User: Which surface of the HPr-like protein Crh, from Oscillospiraceae, does this 64-residue minibinder cover?

Target: MIRVKITDRNGLHARPAGLVTSIAQAYPGEVFLEKGHERCNAKNIFAVMALEAEYGDFVNVIACGKNSEKIEKEIEKAIQGFDEASSGERSF

Starting binder: MDRDLDEFVKKAYKKLKEAAEKGDPDVVQKGIEELAEELEDKVAEEEKEIYEKGIKDLKDEFAR

Structure prediction before any mutation:
Amino acid sequence: MIRVKITDRNGLHARPAGLVTSIAQAYPGEVFLEKGHERCNAKNIFAVMALEAEYGDFVNVIACGKNSEKIEKEIEKAIQGFDEASSGERSF
Amino acid sequence: MDRDLDEFVKKAYKKLKEAAEKGDPDVVQKGIEELAEELEDKVAEEEKEIYEKGIKDLKDEFAR
């Protein structure tokens, strides 16, 4: 489990939610996102967006299975707008 | 841009959950189909697969 700060100014909106979902769906184990007292299955893009995580919020990423730490970090990058200038240059 | 899609999806998901809790499978089925059609018009081609999988998961979750 890792705790991720939302650094995207638009929060966990449709684009990062789609990236998170894509990563989670490719992972054979279970993946959950948790905000406060609310938890969702990260393999469902609608549930991810329904968390309503906003800029400055913290979300726990919980992957169960092999290479869970790698998957949790990939999801962190997707949540924080990593697809911007560092790896994906700008947001898409 | 994404703002209208984002709000639409959130509202539709909440409506579907409520309909499923009431055990109204016709409303759930039609709502999922309408959501899928609207997403097809509003979502980029590359994103369609993710949303289609989400629709399938909604059907499995709520239509059961």

Model: It covers a largely nonpolar helical patch formed by the target's Ile45, Phe46, Ala47, Met49 and Ala50, with Glu52 on a neighboring loop. All structures and binding effects here are predictions, so experiments might show something different.

User: The binder's Gly54, in helix 3, only grazes target Phe46. Does Gly54 to Ser compromise recognition of the target?

Model: No, predicted recognition improves, and this becomes the best design so far. Ser54 rests against target Asn44 and Phe46 and hydrogen-bonds to the backbone of Ile45. Elsewhere, binder Asp6 gains contact with target His13 and a hydrogen bond to the Ala14 backbone. Serine probably fills a small gap while offering the target backbone a polar partner.

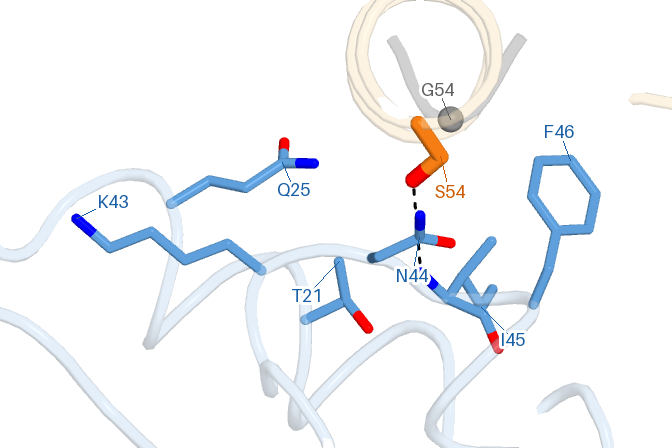
Gly54 to Ser, with the old residue gray, the new one orange, and target residues including Asn44, Ile45 and Phe46 blue. Only one of the repeated predictions is pictured each time, with dashes for its possible hydrogen bonds; the text counts only contacts that most of the models share.

User: In binder helix 1, Asp6 also touches target Met49, and Val9 meets Phe46 and Met49. In helix 2, Leu35 meets target Phe46. Is a variant with Asp6 to Thr, Val9 to Ser and Leu35 to Ile an improvement?

Model: Yes, a predicted improvement, and all three mutations carry forward. Each position keeps its partners, while binder Asp2 gains contact with target His13 and Ala14, including a hydrogen bond to His13. The binder's N-terminal end may sit better, but no single mutation can take the credit.

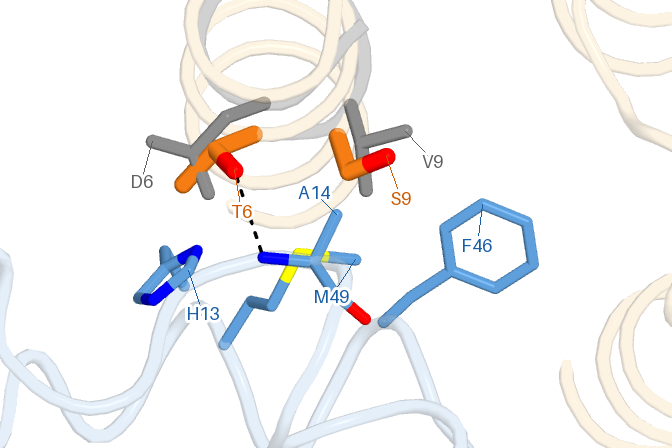
Asp6 to Thr and Val9 to Ser, with target His13, Ala14, Phe46 and Met49.

User: Binder Ile50, in helix 3, lies against target Thr21, Ser22 and Ile45, and its backbone hydrogen-bonds to Gln25. Is Ile50 to Ser bad news for binding?

Model: Yes, it's predicted to be bad news, so Ile50 stays. Serine adds a hydrogen bond to target Gln25 but gives up the packing, which apparently matters more.

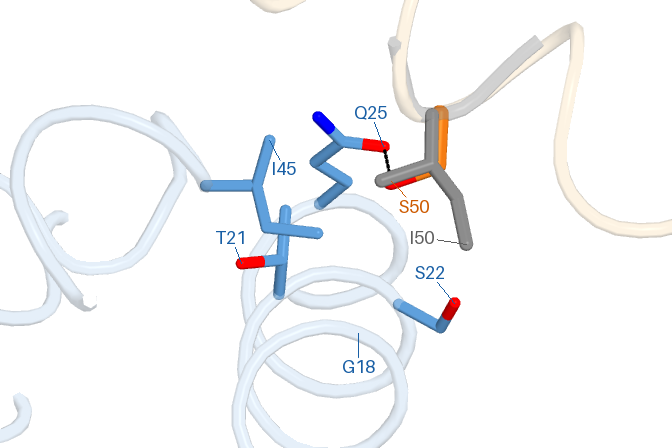
Ile50 to Ser, with target Thr21, Ser22, Gln25 and Ile45.

User: Binder Glu49, in helix 3, just brushes target Gln25. Glu49 to Asp: good idea or bad idea?

Model: Neither, really. Modelled binding holds steady, and Glu49 stays. Aspartate makes the same marginal contact with the same charge, so presumably little changes for the target.

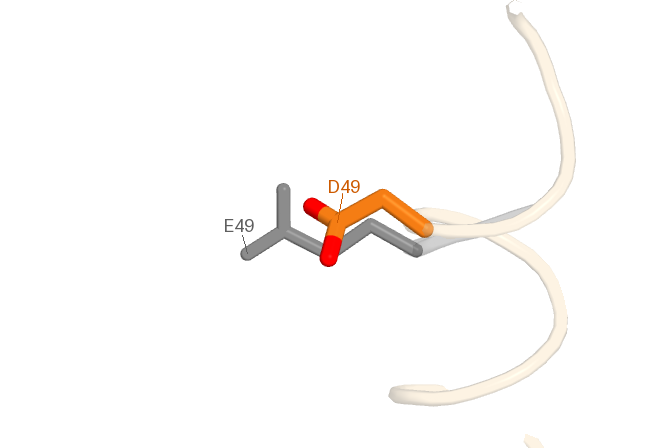
Glu49 to Asp, with no target residue near enough to draw.

User: Binder Lys14, in helix 1, forms a salt bridge with target Glu52. Would a Lys14 to Arg variant outcompete the best design so far?

Model: Plausibly not; they look evenly matched in the predictions, and Lys14 remains. Arginine makes no lasting target contact, which suggests that the salt bridge contributes little.

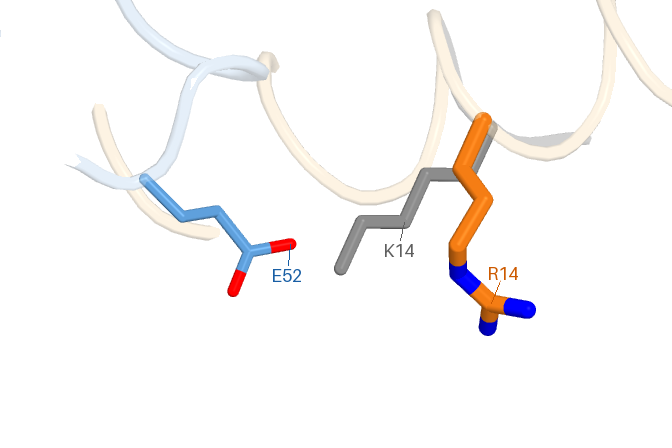
Lys14 to Arg, with target Glu52.

User: Binder Thr6 touches target His13 and Met49 and hydrogen-bonds to the Ala14 backbone. In helix 3, Glu49 skims target Gln25, and Asp57 hydrogen-bonds to target Asn44. Do Thr6 to Trp, Glu49 to Ser and Asp57 to Ser together compromise recognition?

Model: Yes, predicted recognition is compromised, and none is kept. Trp6 loses the backbone bond, Ser57 switches its hydrogen bond to target Asn41, and binder Asp2 lets go of target His13 and Ala14. New contacts, including a salt bridge from binder Lys10 to target Glu52, do not compensate. The bulky tryptophan may unseat the N-terminal end, though its effect is not isolated.

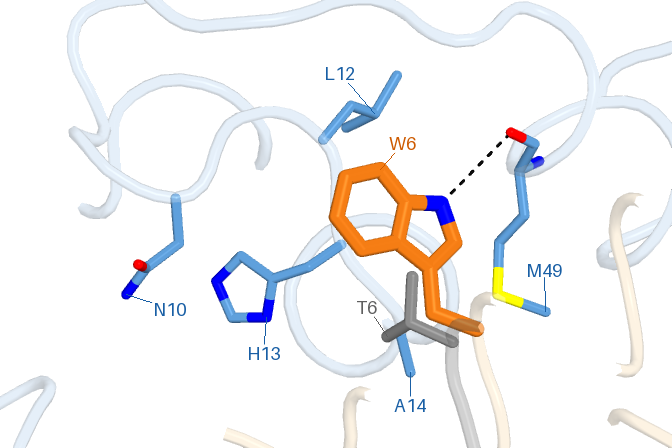
Thr6 to Trp, with target residues including His13, Ala14 and Met49.

User: Binder Leu58, in helix 3, presses against target Phe46. Is the Leu58 to Ser variant an improvement?

Model: No, it's predicted to be a large step backward, so Leu58 stays. No reliable bound arrangement emerges. A small polar side chain probably cannot replace the nonpolar cover that leucine gives the aromatic ring.

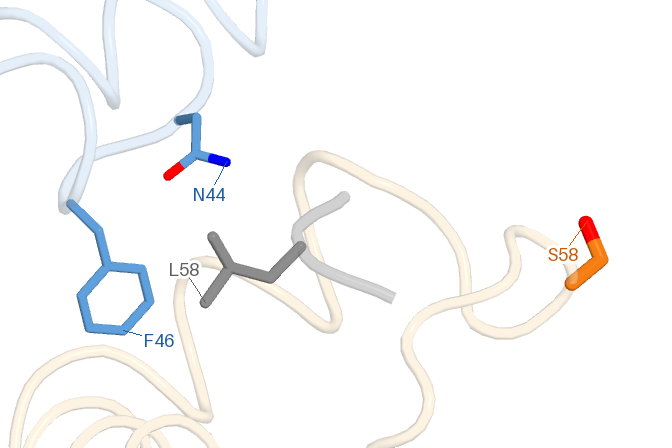
Leu58 to Ser, overlaid on the earlier design's pose, with target Asn44 and Phe46.

User: Back to binder Thr6, with its hydrogen bond to the target's Ala14 backbone. Is Thr6 to Glu alone bad news?

Model: Yes, computed binding weakens, and Thr6 is retained. Glutamate still touches target His13 and Met49 but loses that bond, and binder Asp2 loses its hydrogen bonds to target His13 and Arg15. Since aspartate and threonine both make the Ala14 bond, length seems a likelier problem than charge.

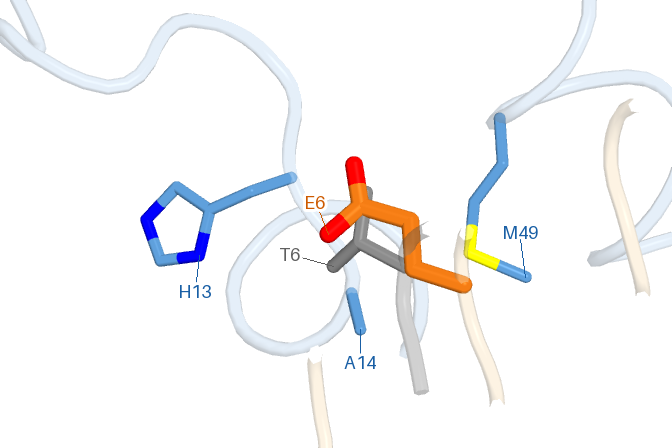
Thr6 to Glu, with target His13, Ala14 and Met49.

User: Binder Asp2, in the opening loop, touches target Ala14 and hydrogen-bonds to His13 and the Arg15 backbone. Binder Leu39, in helix 2, meets target Phe46, and Glu49 grazes target Gln25. Asp2 to Glu, Leu39 to Phe and Glu49 to Ile: good idea or bad?

Model: Bad idea; predicted binding drops, and the variant is set aside. Glu2 keeps only a faint touch on target Ala14, while the other two positions keep their partners. The lost hydrogen bonds or crowding by Phe39 could be responsible.

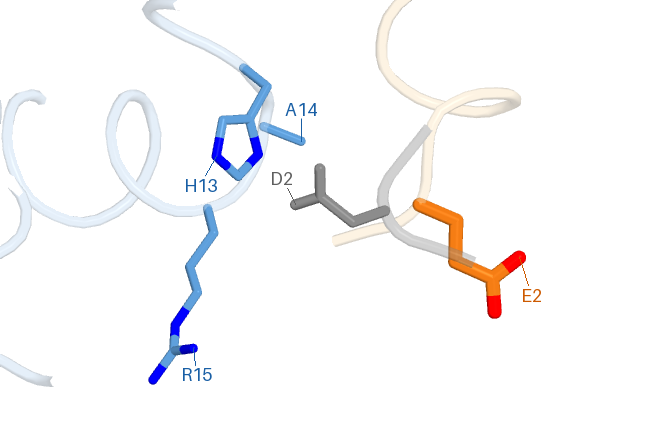
Asp2 to Glu, with target His13, Ala14 and Arg15.

User: Binder Ser9 sits against target Phe46 and Met49. Would a Ser9 to Leu variant outcompete the best design so far?

Model: No, it would be expected to lose, so Ser9 stays. Leucine reaches the same partners, but binder Asp2 and Leu5 lose their packing against target Ala14. The extra bulk may nudge the start of helix 1 out of place.

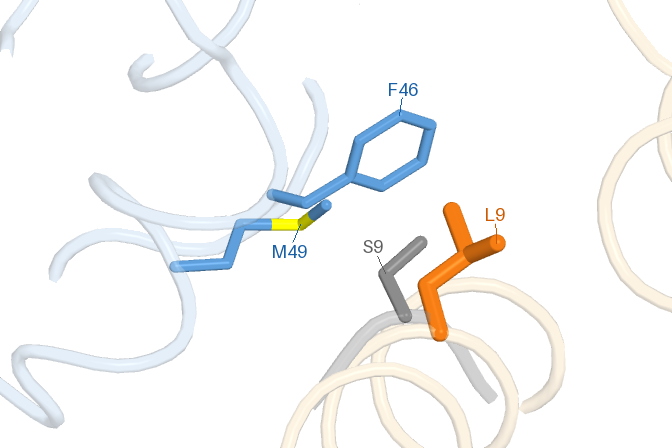
Ser9 to Leu, with target Phe46 and Met49.

User: Binder Ile35 contacts target Phe46 from helix 2. Does Ile35 to Lys compromise recognition?

Model: Yes, severely in the predictions, and Ile35 is kept. The binder has no dependable placement on the target. Burying a charge beside the ring is probably costly and may also disturb the binder's own core.

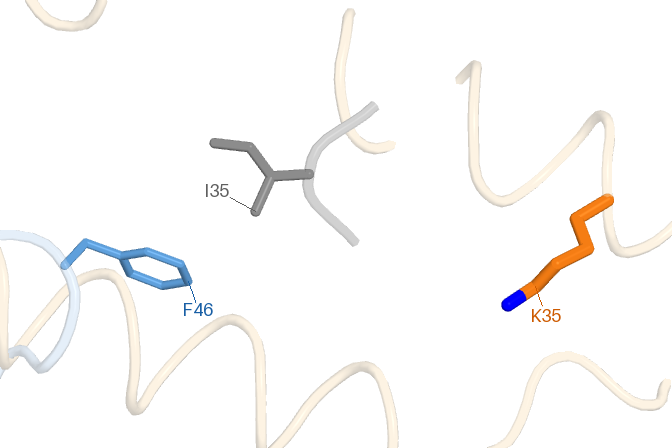
Ile35 to Lys, overlaid on the earlier design's pose, with target Phe46.

User: Binder Glu47, in helix 3, has no stable target contact. Is the Glu47 to Tyr variant an improvement?

Model: No, it's a predicted step backward, so Glu47 stays. Tyrosine just reaches target Arg15 and Leu19. Binder Ser54 gains a hydrogen bond to target Gln25, while Asp2 loses contact with target Ala14. These shifts don't clearly explain the decline.

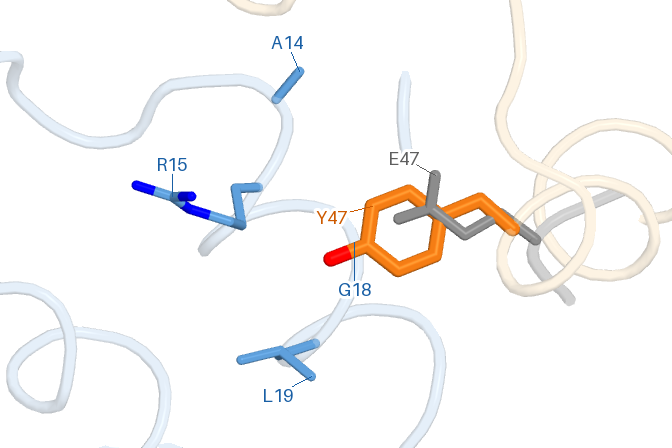
Glu47 to Tyr, with target Ala14, Arg15, Gly18 and Leu19.

User: Binder Thr6 and Ser54 hydrogen-bond to the target backbone, and Leu39 touches target Phe46. Are Thr6 to Ala, Leu39 to Thr and Ser54 to Val together bad news?

Model: Yes, very bad news for predicted binding, and none carries forward. There is no trustworthy complex to inspect. Removing the hydroxyls at positions 6 and 54 could cost both bonds, but the three effects cannot be separated.

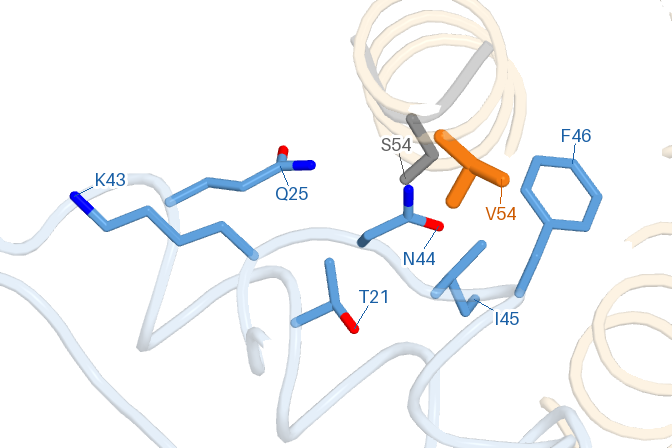
Ser54 to Val, overlaid on the earlier design's pose, with target residues including Asn44, Ile45 and Phe46.

User: Binder Leu39 still leans on target Phe46. Leu39 to Val alone: good idea or bad idea?

Model: Good idea; predicted affinity rises, making this the best design so far. Val39 keeps the contact, while binder Ser54 gains a hydrogen bond to target Gln25 and Asp57 gains one to target Asn41. A smaller side chain that is still nonpolar may let the helices settle more closely around the ring.

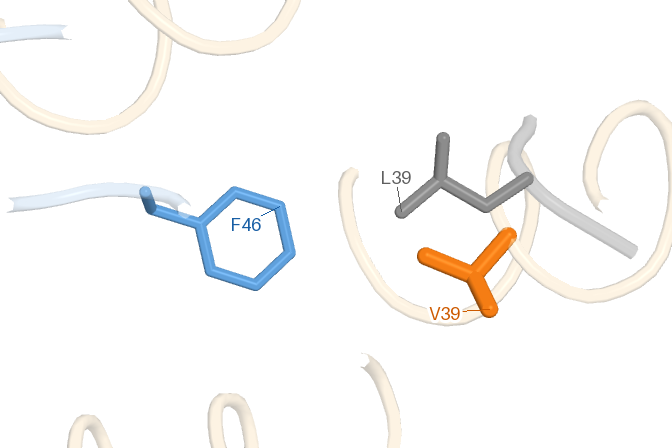
Leu39 to Val, with target Phe46.

User: Binder Tyr51, in helix 3, lies against target Ile45 and Phe46. Would a Tyr51 to Glu variant outcompete the Val39 design?

Model: No, it is expected to lose by a wide margin, so Tyr51 remains. No convincing binding mode appears. Replacing a broad aromatic surface with a charge likely suits these hydrophobic partners poorly.

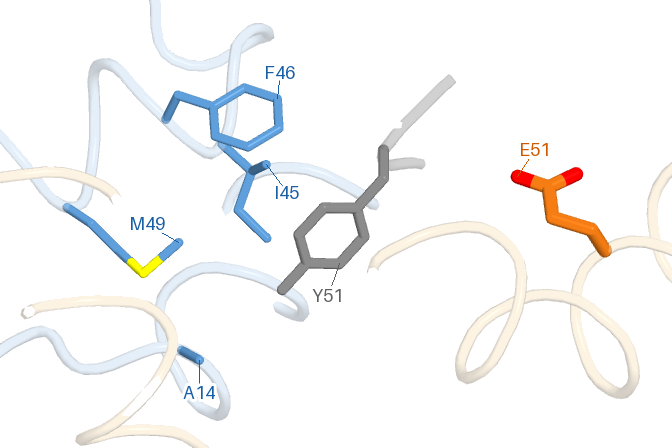
Tyr51 to Glu, overlaid on the earlier design's pose, with target Ala14, Ile45, Phe46 and Met49.

User: Binder Tyr13, in helix 1, covers target Phe46, Ala47 and Ala50, and binder Ser9 and Leu58 also touch that ring. Do Ser9 to Ala, Tyr13 to Leu and Leu58 to Lys compromise recognition?

Model: Yes, modelled recognition suffers greatly, and all three are dropped. The new contacts are too uncertain to describe. Losing Leu58 is a plausible cause, given the serine result there, but the other mutations may contribute.

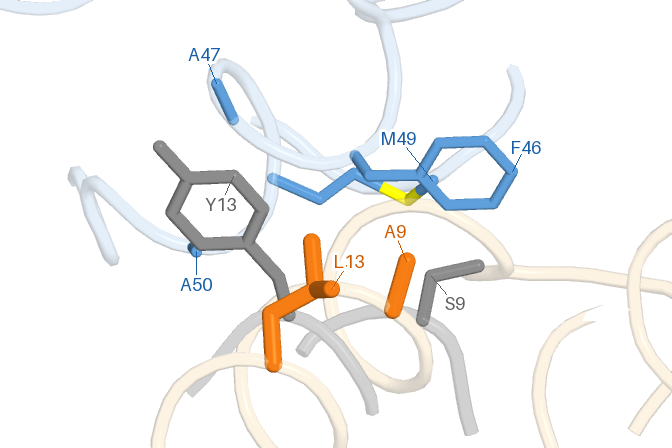
Tyr13 to Leu and Ser9 to Ala, overlaid on the earlier design's pose, with target Phe46, Ala47, Met49 and Ala50.

User: Binder Ile50 nestles against target Thr21, Ser22 and Ile45. Is the Ile50 to Val variant an improvement?

Model: No, it's predicted to be on par, and Ile50 stays. Valine preserves the packing that serine loses, so a branched nonpolar side chain seems sufficient. The bond from binder Asp57 to target Asn41 disappears at no evident cost.

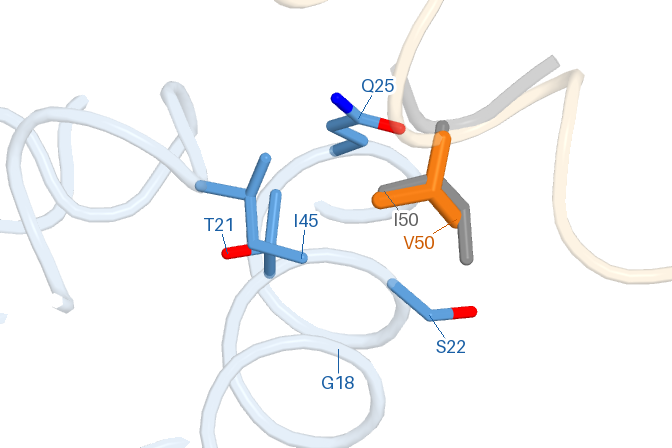
Ile50 to Val, with target Thr21, Ser22, Gln25 and Ile45.

User: Binder Thr6 meets target His13, Ala14 and Met49; Glu49 brushes target Gln25; and Leu58 touches target Asn44 and Phe46. Are Thr6 to Met, Glu49 to Tyr and Leu58 to Tyr bad news?

Model: Yes, predicted binding is far worse, and none is adopted. The binder cannot be placed with confidence. Methionine lacks threonine's hydroxyl, and Tyr58 may crowd target Phe46, but neither explanation is tested alone.

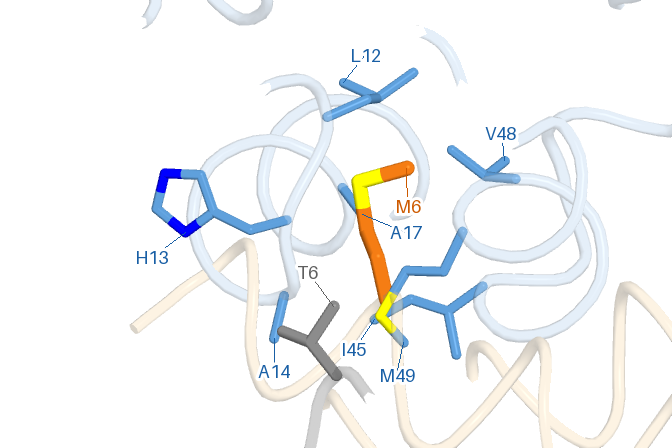
Thr6 to Met, overlaid on the earlier design's pose, with target residues including His13, Ala14 and Met49.

User: Binder Glu47 still makes no consistent target contact. Glu47 to Leu: good idea or bad idea?

Model: Bad idea; computed binding drops sharply, and Glu47 stays. No well-defined complex emerges, and contacts don't explain why. Since tyrosine also does worse here, glutamate may support the binder's own fold or its charge balance.

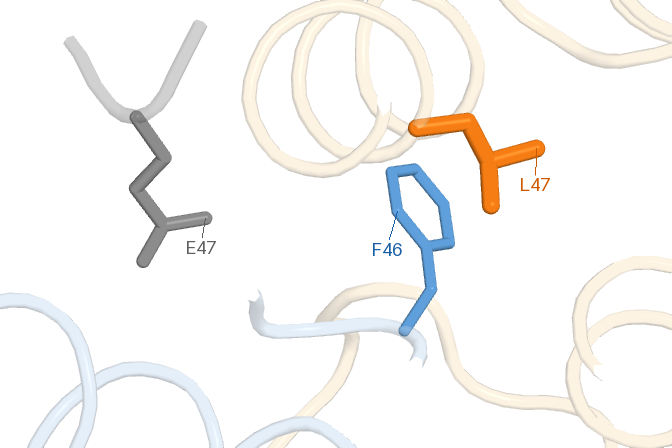
Glu47 to Leu, overlaid on the earlier design's pose, with target Phe46.

User: Which design is best overall?

Model: The one carrying Asp6 to Thr, Val9 to Ser, Leu35 to Ile, Leu39 to Val and Gly54 to Ser. Its predicted binding is far better than the starting design's, and its interface is confidently modelled.

Final binder: MDRDLTEFSKKAYKKLKEAAEKGDPDVVQKGIEEIAEEVEDKVAEEEKEIYEKSIKDLKDEFAR

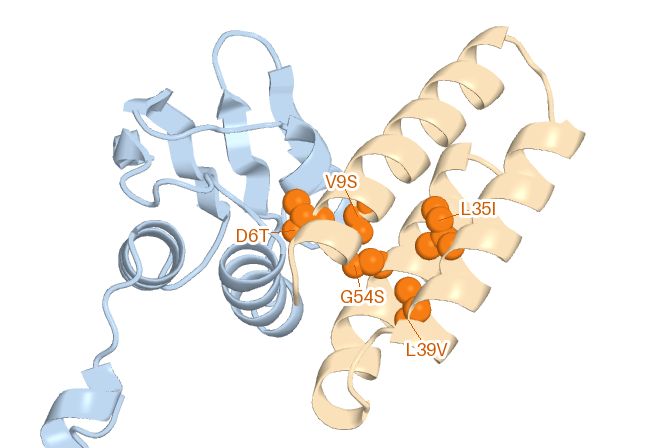
The final complex, with the target pale blue, the binder pale orange, and side chains that differ from the start as orange spheres.

User: What does this target want from a binder?

Model: The predictions favor a nonpolar pocket around target Phe46, built from all three binder helices: aromatic Tyr13 and Tyr51, with aliphatic Ile35, Val39, Ile55 and Leu58. Fit appears to matter more than bulk, since valine beats leucine at position 39 and serine beats leucine at position 9. Nearby, isoleucine or valine at binder position 50 covers target Thr21, Ser22 and Ile45.

Around the pocket, they favor short polar side chains that reach the target backbone: binder Ser54 to target Lys43 and Ile45, and binder Thr6 to target Ala14. Binder positions 14 and 49 tolerate swaps that preserve charge.

They disfavor charges at binder positions 35 and 51, serine at 50 or 58, long side chains at 6, and hydrophobic replacements for Glu47, even though that residue has no steady hold on the target.